Researcher: The target is an FHA domain-containing protein from Acidimicrobiales, possibly just one domain of it: MPATYSVVVDRSVDLDEVELDDLGVEQRLSSSHALVRTELTQSELYHDIKWRLPDGTSLFVGRLADTPKMKGQRPGSVAWSRRHVTAQDQE

The starting binder is a nanobody of 119 residues: QVQLVESGGGLVQPGGSLRLSCAASGSDFRLFAAGWYRQAPGEQRESVASMTRTGSAFYADSVKGRFTISRDNAKNTVALQMNSLKPEDTAVYYCHAQVLIGGDFNKYWGQGTQVTVSS

In silico complex, binder last:
Amino acid sequence: MPATYSVVVDRSVDLDEVELDDLGVEQRLSSSHALVRTELTQSELYHDIKWRLPDGTSLFVGRLADTPKMKGQRPGSVAWSRRHVTAQDQE
Amino acid sequence: QVQLVESGGGLVQPGGSLRLSCAASGSDFRLFAAGWYRQAPGEQRESVASMTRTGSAFYADSVKGRFTISRDNAKNTVALQMNSLKPEDTAVYYCHAQVLIGGDFNKYWGQGTQVTVSS
């Protein structure tokens, strides 16, 4: 079952320069934060992304249980999250 | 346990080509991601080429357009095709891989293979 994950990196790393589109569908919330909907497990996603980052980069990957609340994110982020987070998929 | 064994290094003239191969062996493992690093005497080890689980490739600027990384999942091998070699490519080349064993991720290094580019 696909799930949607929040991916956060160190602010010193520009996640926009990291390709993520082969992992599934994705939405960039900021230069250090993306949402990824994927068939990978959480562990597989974490390790795949870690491999793409400079050594020592802080990395957080967590599954979204419901449509997140957000303010001030890139345009289209709210609509994307409504389409791709697990609770909306079940609706 | 998983072992990585590099092969294909050697002496080549400038402008020449070499193909490095890295074979992963062991039981009950899956090759997740792999790449090639190199280290010249007196220098730090640097990433040369990297390949993700899905086959997306990334290259150092100094080798872009000349080197091609590829993988063969059936053989658990990763290759580096090196074309238009220059003296500054002289280094020991190491295979580096991320491997999944019983649901756990592990990283391995090979022992290295020497590449020498000289006229």
């Amino acid at each position: 079952m696909p799930a949607t994950y929040s991916v956060v990196v160190d602010r010193s790393v520009d996640l926009d320069e990291v390709e993520l589109d082969d992992l599934g569908v994705e939405q960039r919330l900021s230069s250090s934060h993306a949402l990824v909907r994927t068939e990978l497990t959480q562990s597989e996603l974490y390790h795949d992304i870690k491999w793409r980052l400079p050594d020592g980069t802080s990395l957080f990957v967590g599954r979204l249980a419901d449509t997140p609340k957000m303010k001030g994110q890139r345009p289209g982020s709210v609509a994307w999250s409504r389409r791709h987070v697990t609770a909306q998929d079940q609706e | 346990q998983v072992q990585l064994v590099e092969s294909g290094g050697g002496l080549v003239q400038p402008g020449g080509s070499l193909r490095l191969s890295c074979a992963a062996s062991g039981s009950d493992f899956r090759l997740f991601a792999a790449g090639w690093y190199r280290q010249a005497p007196g220098e730090q080890r640097e990433s040369v080429a990297s390949m993700t689980r899905t086959g997306s490739a990334f290259y150092a600027d100094s080798v872009k357009g000349r080197f091609t990384i590829s993988r063969d999942n059936a053989k658990n091998t990763v290759a580096l095709q090196m074309n238009s070699l220059k003296p500054e490519d002289t280094a020991v080349y190491y295979c580096h891989a991320q491997v999944l064993i019983g649901g756990d991720f592990n990283k391995y290094w090979g022992q290295g293979t020497q590449v020498t580019v000289s006229s």

How does it sit on the target?

Modeller: It has no reliable placement. All the structures and outcomes here come from computation, and none is a laboratory measurement. Numbering runs sequentially along each chain, without an antibody scheme.

Researcher: What does tyrosine in place of Phe105, in the binder's CDR3 loop, do?

Modeller: With no known contacts for the phenylalanine, there is little to go on. Predicted affinity decreases. The mutant is also unsettled, so the structure offers no explanation.

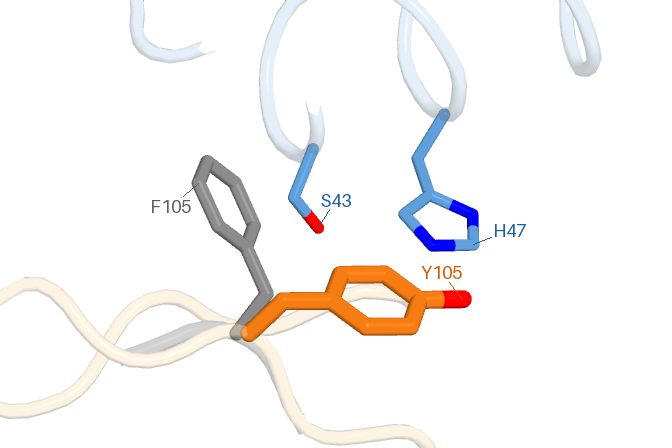
Tyrosine in place of Phe105, with the old binder laid onto the new pose, the old side chain gray, the new one orange, and target Ser43 and His47 blue. Dashes in these pictures mark polar contacts in a single prediction; only those that persist from model to model count as bonds in the text.

Researcher: And asparagine in place of Leu100, in the same loop?

Modeller: This leucine has no established partner either. The change lowers predicted affinity, and the placement stays too uncertain to say why.

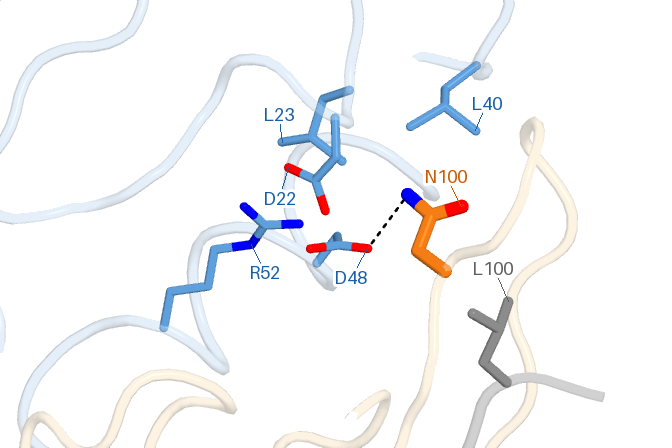
Asparagine in place of Leu100, with the old binder overlaid on the new pose and target Asp22, Leu40 and Arg52 drawn.

Researcher: What about glutamate in place of Gln98, also in CDR3?

Modeller: The glutamine's contacts are likewise unknown. Predicted affinity increases, and a definite pose appears. Glu98 forms a salt bridge with target Lys50, hydrogen bonds to His47 and Trp51, and rests against Trp51. A negative charge probably suits this cluster of hydrogen bond donors on the target's helix. This becomes the best design so far, and later mutants build on it.

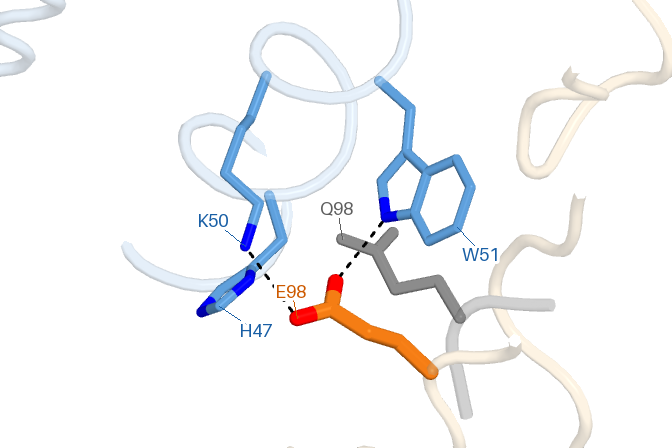
Glutamate in place of Gln98, beside target His47, Lys50 and Trp51.

Researcher: Next is tyrosine in place of Phe32, in CDR1.

Modeller: Phe32 lies against target Glu44, His47 and Asp48. Predicted affinity falls, and the pose becomes uncertain. There may be no room for the added hydroxyl.

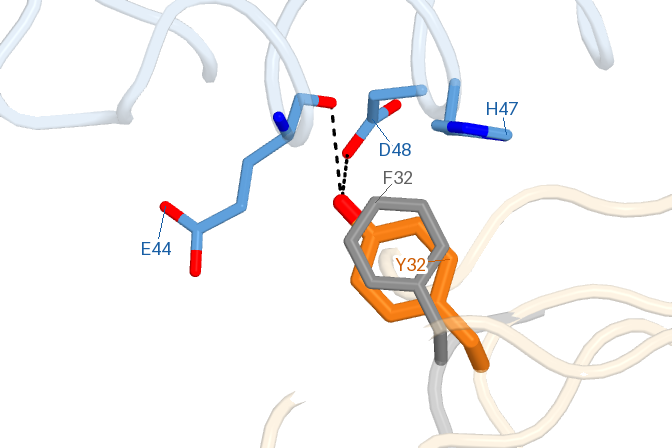
Tyrosine in place of Phe32, with target Glu44, His47 and Asp48.

Researcher: How does tyrosine in place of Phe105 fare with Glu98 present?

Modeller: Phe105 now covers target Ser43, Glu44 and His47. Predicted affinity is essentially unchanged. Tyrosine keeps only His47, and binder Phe32 loses Glu44, but binder Thr52 reaches target Asp48 and binder Ser56 hydrogen bonds to Asp22. These shifts may cancel out. Phe105 stays.

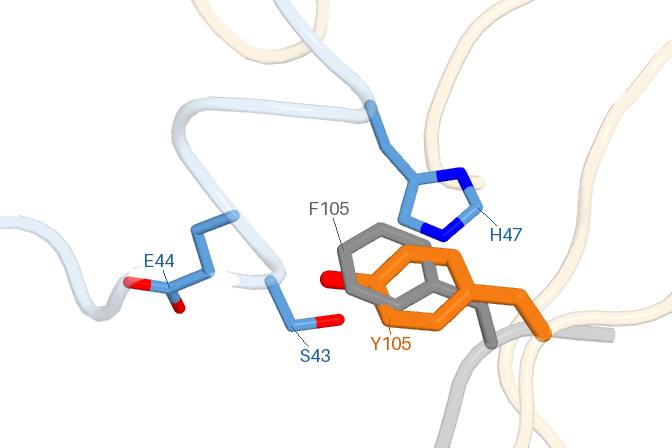
Tyrosine in place of Phe105, with target Ser43, Glu44 and His47.

Researcher: Consider proline in place of Ser50 together with leucine in place of Phe58, both in CDR2.

Modeller: Ser50 touches target Trp51 and hydrogen bonds to its backbone, while Phe58 leans on target Arg52. The pair raises predicted affinity, and both are carried forward. Pro50 gives up the hydrogen bond but sits against Trp51, and Leu58 meets target Leu53 and Pro54. Better nonpolar packing is plausible, though neither change can be credited alone.

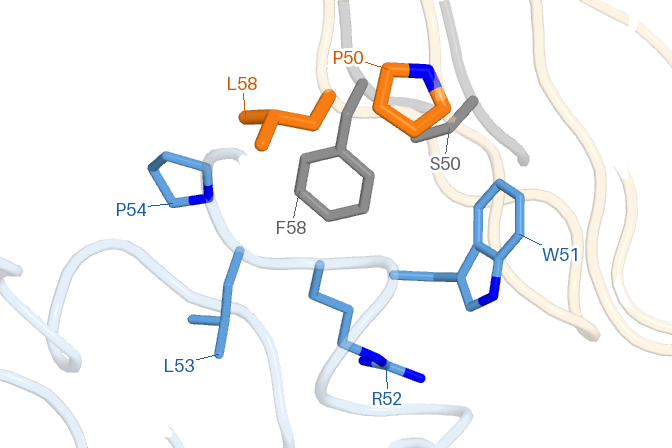
Proline in place of Ser50 and leucine in place of Phe58, with target Trp51, Arg52, Leu53 and Pro54.

Researcher: What happens with histidine in place of Phe32?

Modeller: The phenyl ring still spans target Glu44, His47 and Asp48. Predicted affinity holds about level. Histidine keeps the last two, suggesting that another compact, flat ring can serve. Elsewhere, binder Arg30 loses its salt bridge to Glu44, Arg53 its contact with target Leu40, and Thr54 its hydrogen bond to Asp22. Phe32 is retained.

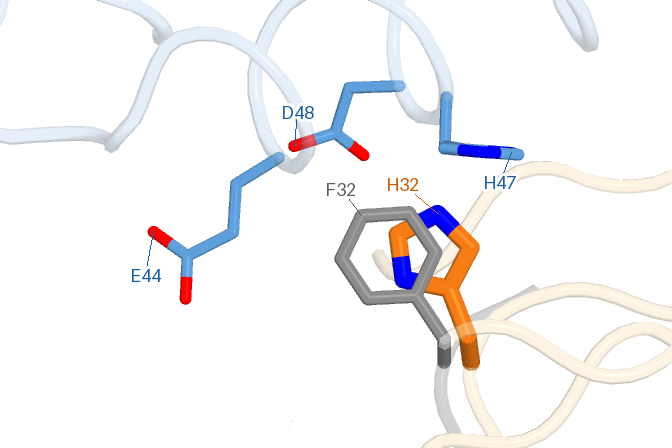
Histidine in place of Phe32, with target Glu44, His47 and Asp48.

Researcher: Suppose we have serine in place of Leu58 and glutamine in place of Phe105.

Modeller: Leu58 contacts target Leu53 and Pro54, and Phe105 contacts Ser43, Glu44 and His47. Predicted affinity decreases sharply, leaving no dependable pose. Making both side chains polar probably sacrifices too much packing, but their shares cannot be separated.

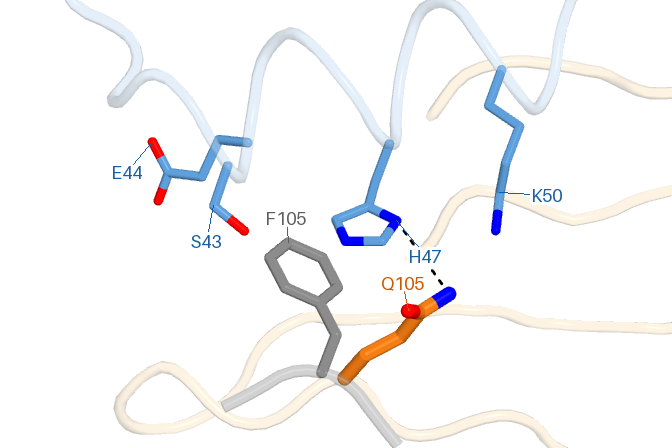
Glutamine in place of Phe105, with target Ser43, Glu44, His47 and Lys50.

Researcher: And phenylalanine in place of Leu100?

Modeller: Leu100 only grazes target Glu44. There is no real difference in predicted affinity. The ring finds no lasting partner, so this position seems peripheral in this pose. Leucine remains.

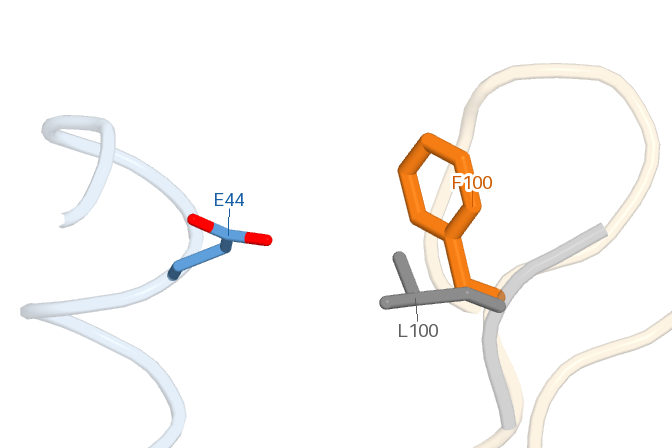
Phenylalanine in place of Leu100, with target Glu44.

Researcher: What of glutamine in place of the binder's Arg53, in CDR2?

Modeller: The arginine lies against target Leu40 and Asp48, forming a salt bridge with the latter. Predicted affinity goes up, making this the best design so far. Gln53 nestles against Asp48 with hydrogen bonds, one involving backbone. Binder Thr54 gains packing on Asp22 and a hydrogen bond to target Arg52, although binder Thr52 leaves Trp51 and Leu58 leaves target Leu53 and Pro54. The shorter, neutral side chain may let the loop seat better, outweighing the salt bridge.

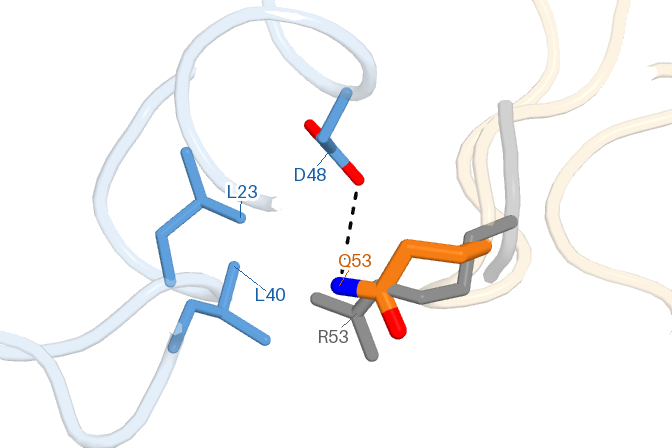
Glutamine in place of Arg53, with target Leu23, Leu40 and Asp48.

Researcher: How about arginine in place of the binder's Met51, in that loop?

Modeller: Met51 has only a marginal contact with target Trp51. The result is a decrease in predicted affinity. Arginine is just as distant, and binder Thr54 loses its packing on Asp22. The effect may be indirect, through the loop's shape. Methionine stays.

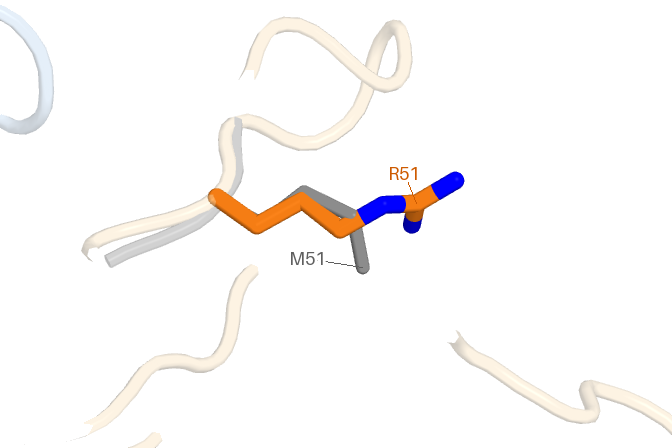
Arginine in place of Met51, with no target residue near enough to draw.

Researcher: Take tyrosine in place of Pro50 with serine in place of Glu98.

Modeller: Both existing residues touch target Trp51, and Glu98 also engages His47 and Lys50. Predicted affinity drops steeply, and the binder has no clear placement. Losing the glutamate's bonds, crowding Trp51 with tyrosine, or both could be responsible.

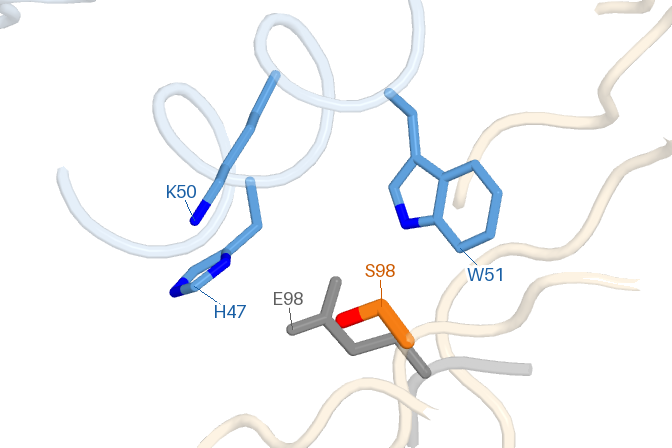
Serine in place of Glu98, with target His47, Lys50 and Trp51.

Researcher: What does tyrosine in place of Leu58 give?

Modeller: Leu58 now rests on target Arg52. The decrease in predicted affinity is large. Tyrosine hydrogen bonds to target Asp48 and Arg52 and touches Trp51, but the binder shifts. Its Ala33 and Thr52 gain contacts, while Arg30 loses the salt bridge to Glu44 and Phe32 loses Glu44 and His47. The new bonds apparently come at the expense of CDR1's grip.

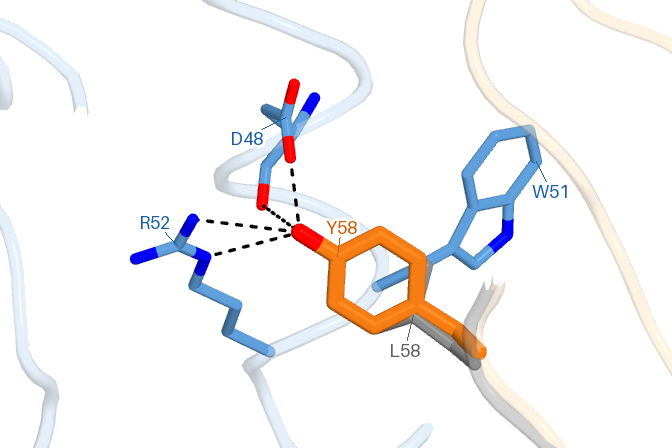
Tyrosine in place of Leu58, with the old binder overlaid on the new pose and target Asp48, Trp51 and Arg52 drawn.

Researcher: And valine in place of Ala33, in CDR1?

Modeller: Alanine's methyl group meets target Trp51. Predicted affinity declines. Valine keeps that contact and binder Ser56 gains a hydrogen bond to Asp22, but Gln53 loses one to Asp48 and Glu98 loses its packing on His47. The branched side chain may push the surfaces slightly apart.

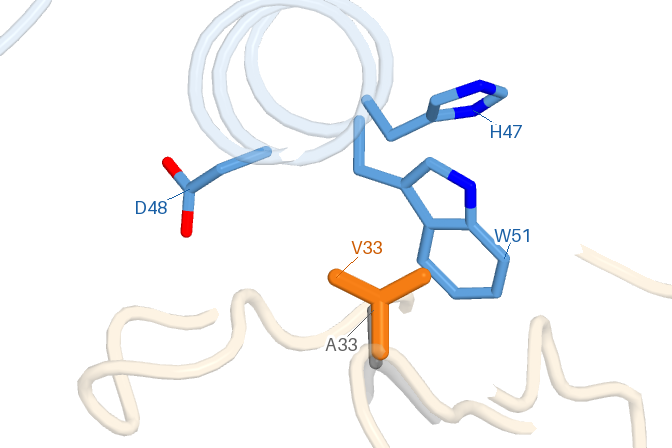
Valine in place of Ala33, with target His47, Asp48 and Trp51.

Researcher: What about glycine in place of Ala33 plus isoleucine in place of Thr54?

Modeller: Ala33 sits on target Trp51, while Thr54 touches Asp22 and hydrogen bonds to it and to target Arg52. Together the changes reduce predicted affinity. Glycine hardly reaches Trp51, and isoleucine touches Asp22 but cannot make threonine's side-chain hydrogen bonds. Binder Thr52 and Leu58 regain earlier contacts, while Gln53 loses its packing on Asp48. Either change could account for the outcome.

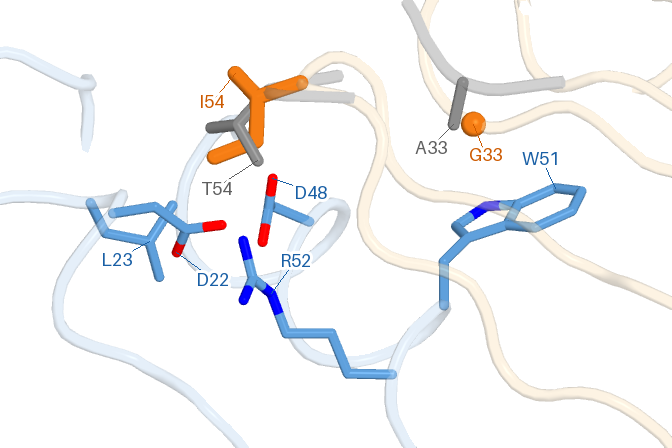
Glycine in place of Ala33 and isoleucine in place of Thr54, with target Asp22, Trp51 and Arg52.

Researcher: Now serine in place of Phe32?

Modeller: That removes the ring lying across target Glu44, His47 and Asp48. Predicted affinity decreases greatly, and the pose is no longer defined. Serine is probably too small to cover the surface that phenylalanine and histidine reach.

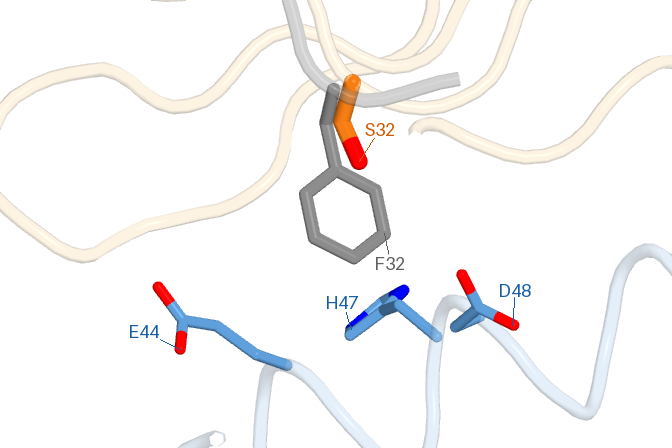
Serine in place of Phe32, with target Glu44, His47 and Asp48.

Researcher: And asparagine in place of Phe32 alongside glutamine in place of Glu98?

Modeller: Phe32 has those same partners, and Glu98 engages target His47, Lys50 and Trp51. A large fall in predicted affinity follows, with no trustworthy pose. That fits earlier signs that both the ring and the charge matter, without isolating either.

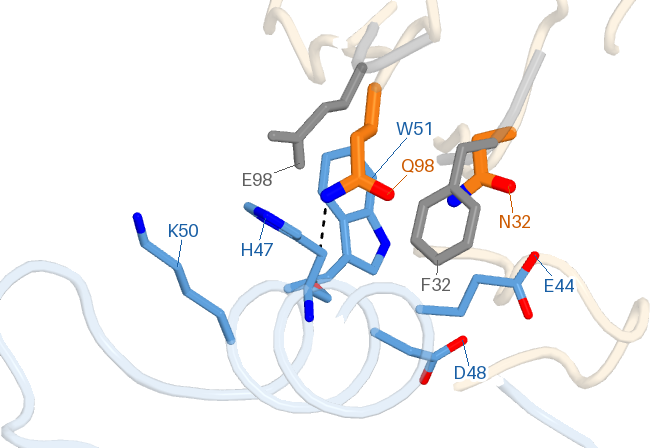
Asparagine in place of Phe32 and glutamine in place of Glu98, with target Glu44, His47, Asp48, Lys50 and Trp51.

Researcher: What does tyrosine in place of Phe105 do in the best design so far?

Modeller: Phe105 still covers target Ser43, Glu44 and His47. This time predicted affinity decreases sharply. Tyrosine again keeps only His47, and binder Ser56 bonds to Asp22, but Gln53 loses a hydrogen bond to Asp48 and Thr54 its packing on Asp22. The same change was neutral earlier, so its cost seems to depend on the rest of the binder, perhaps on how CDR2 sits.

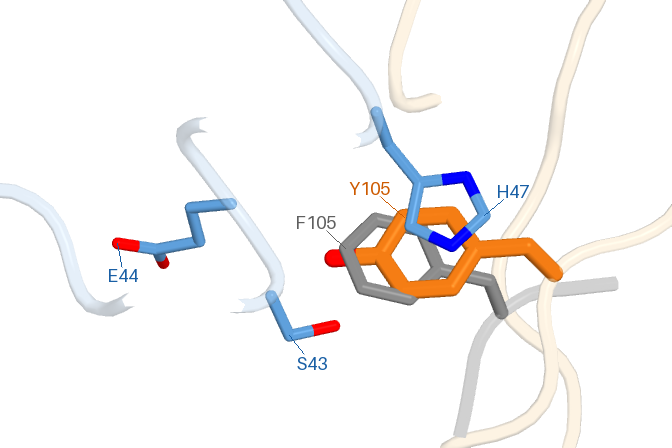
Tyrosine in place of Phe105, beside target Ser43, Glu44 and His47.

Researcher: How about leucine in place of Ser56, in CDR2?

Modeller: Ser56 just brushes target Asp22 and Arg52. Predicted affinity increases, and the change is kept. Leucine lies against target Glu19 and Arg52. Charged side chains have nonpolar stems, which probably give it a surface to pack against.

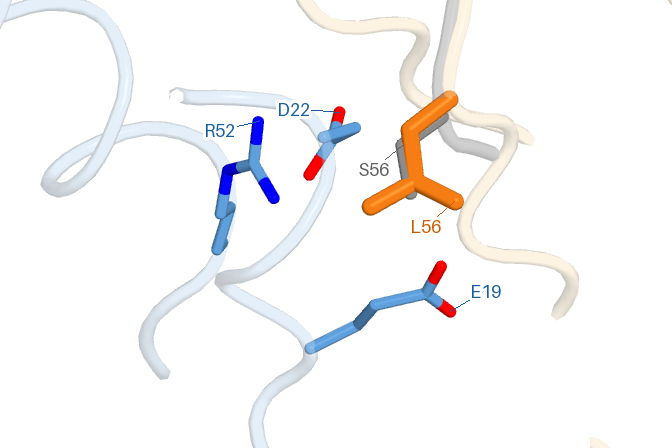
Leucine in place of Ser56, with target Glu19, Asp22 and Arg52.

Researcher: Which design comes out best overall?

Modeller: That mutant, which carries Pro50, Gln53, Leu56, Leu58 and Glu98. Its predicted affinity is far above the starting design's, and its modelled interface is well defined.

Its sequence is: QVQLVESGGGLVQPGGSLRLSCAASGSDFRLFAAGWYRQAPGEQRESVAPMTQTGLALYADSVKGRFTISRDNAKNTVALQMNSLKPEDTAVYYCHAEVLIGGDFNKYWGQGTQVTVSS

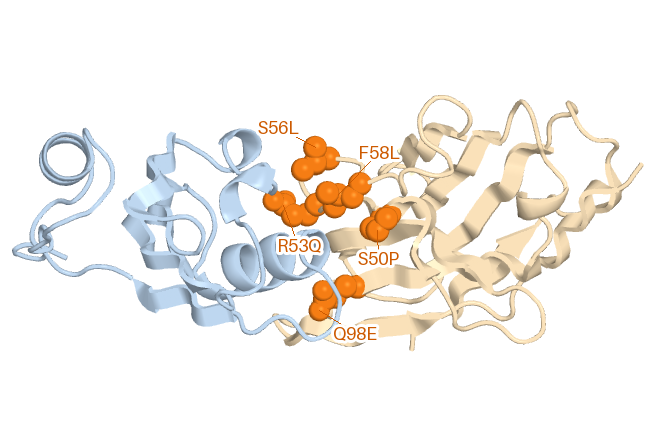
The whole final complex, with the target pale blue, the binder pale orange, and side chains that differ from the start as orange spheres.

Researcher: So what does this target want from a binder?

Modeller: The predictions favor close coverage of the target's helical face from Ser43 to Arg52. Binder position 98 suits glutamate, which hydrogen bonds to His47 and Trp51. Its salt bridge to target Lys50 is absent from the final model, where binder Lys107 brings a like charge near that lysine. Phenylalanines at binder positions 32 and 105 cover the region around Glu44 and His47, with histidine tolerated at 32, and binder Arg30 pairs with Glu44. Target Trp51 is enclosed by the binder's compact Ala33 and Pro50, along with His96.

In CDR2, the predictions favor neutral glutamine at 53 for target Asp48, threonine at 54 for hydrogen bonds to Asp22 and Arg52, and leucines at 56 and 58 against Arg52, the first also reaching Glu19. They argue against tyrosine at binder positions 32, 58 and 105, a small polar residue at 32, extra bulk at 33 and arginine at 51, and against new contacts that displace the existing ones.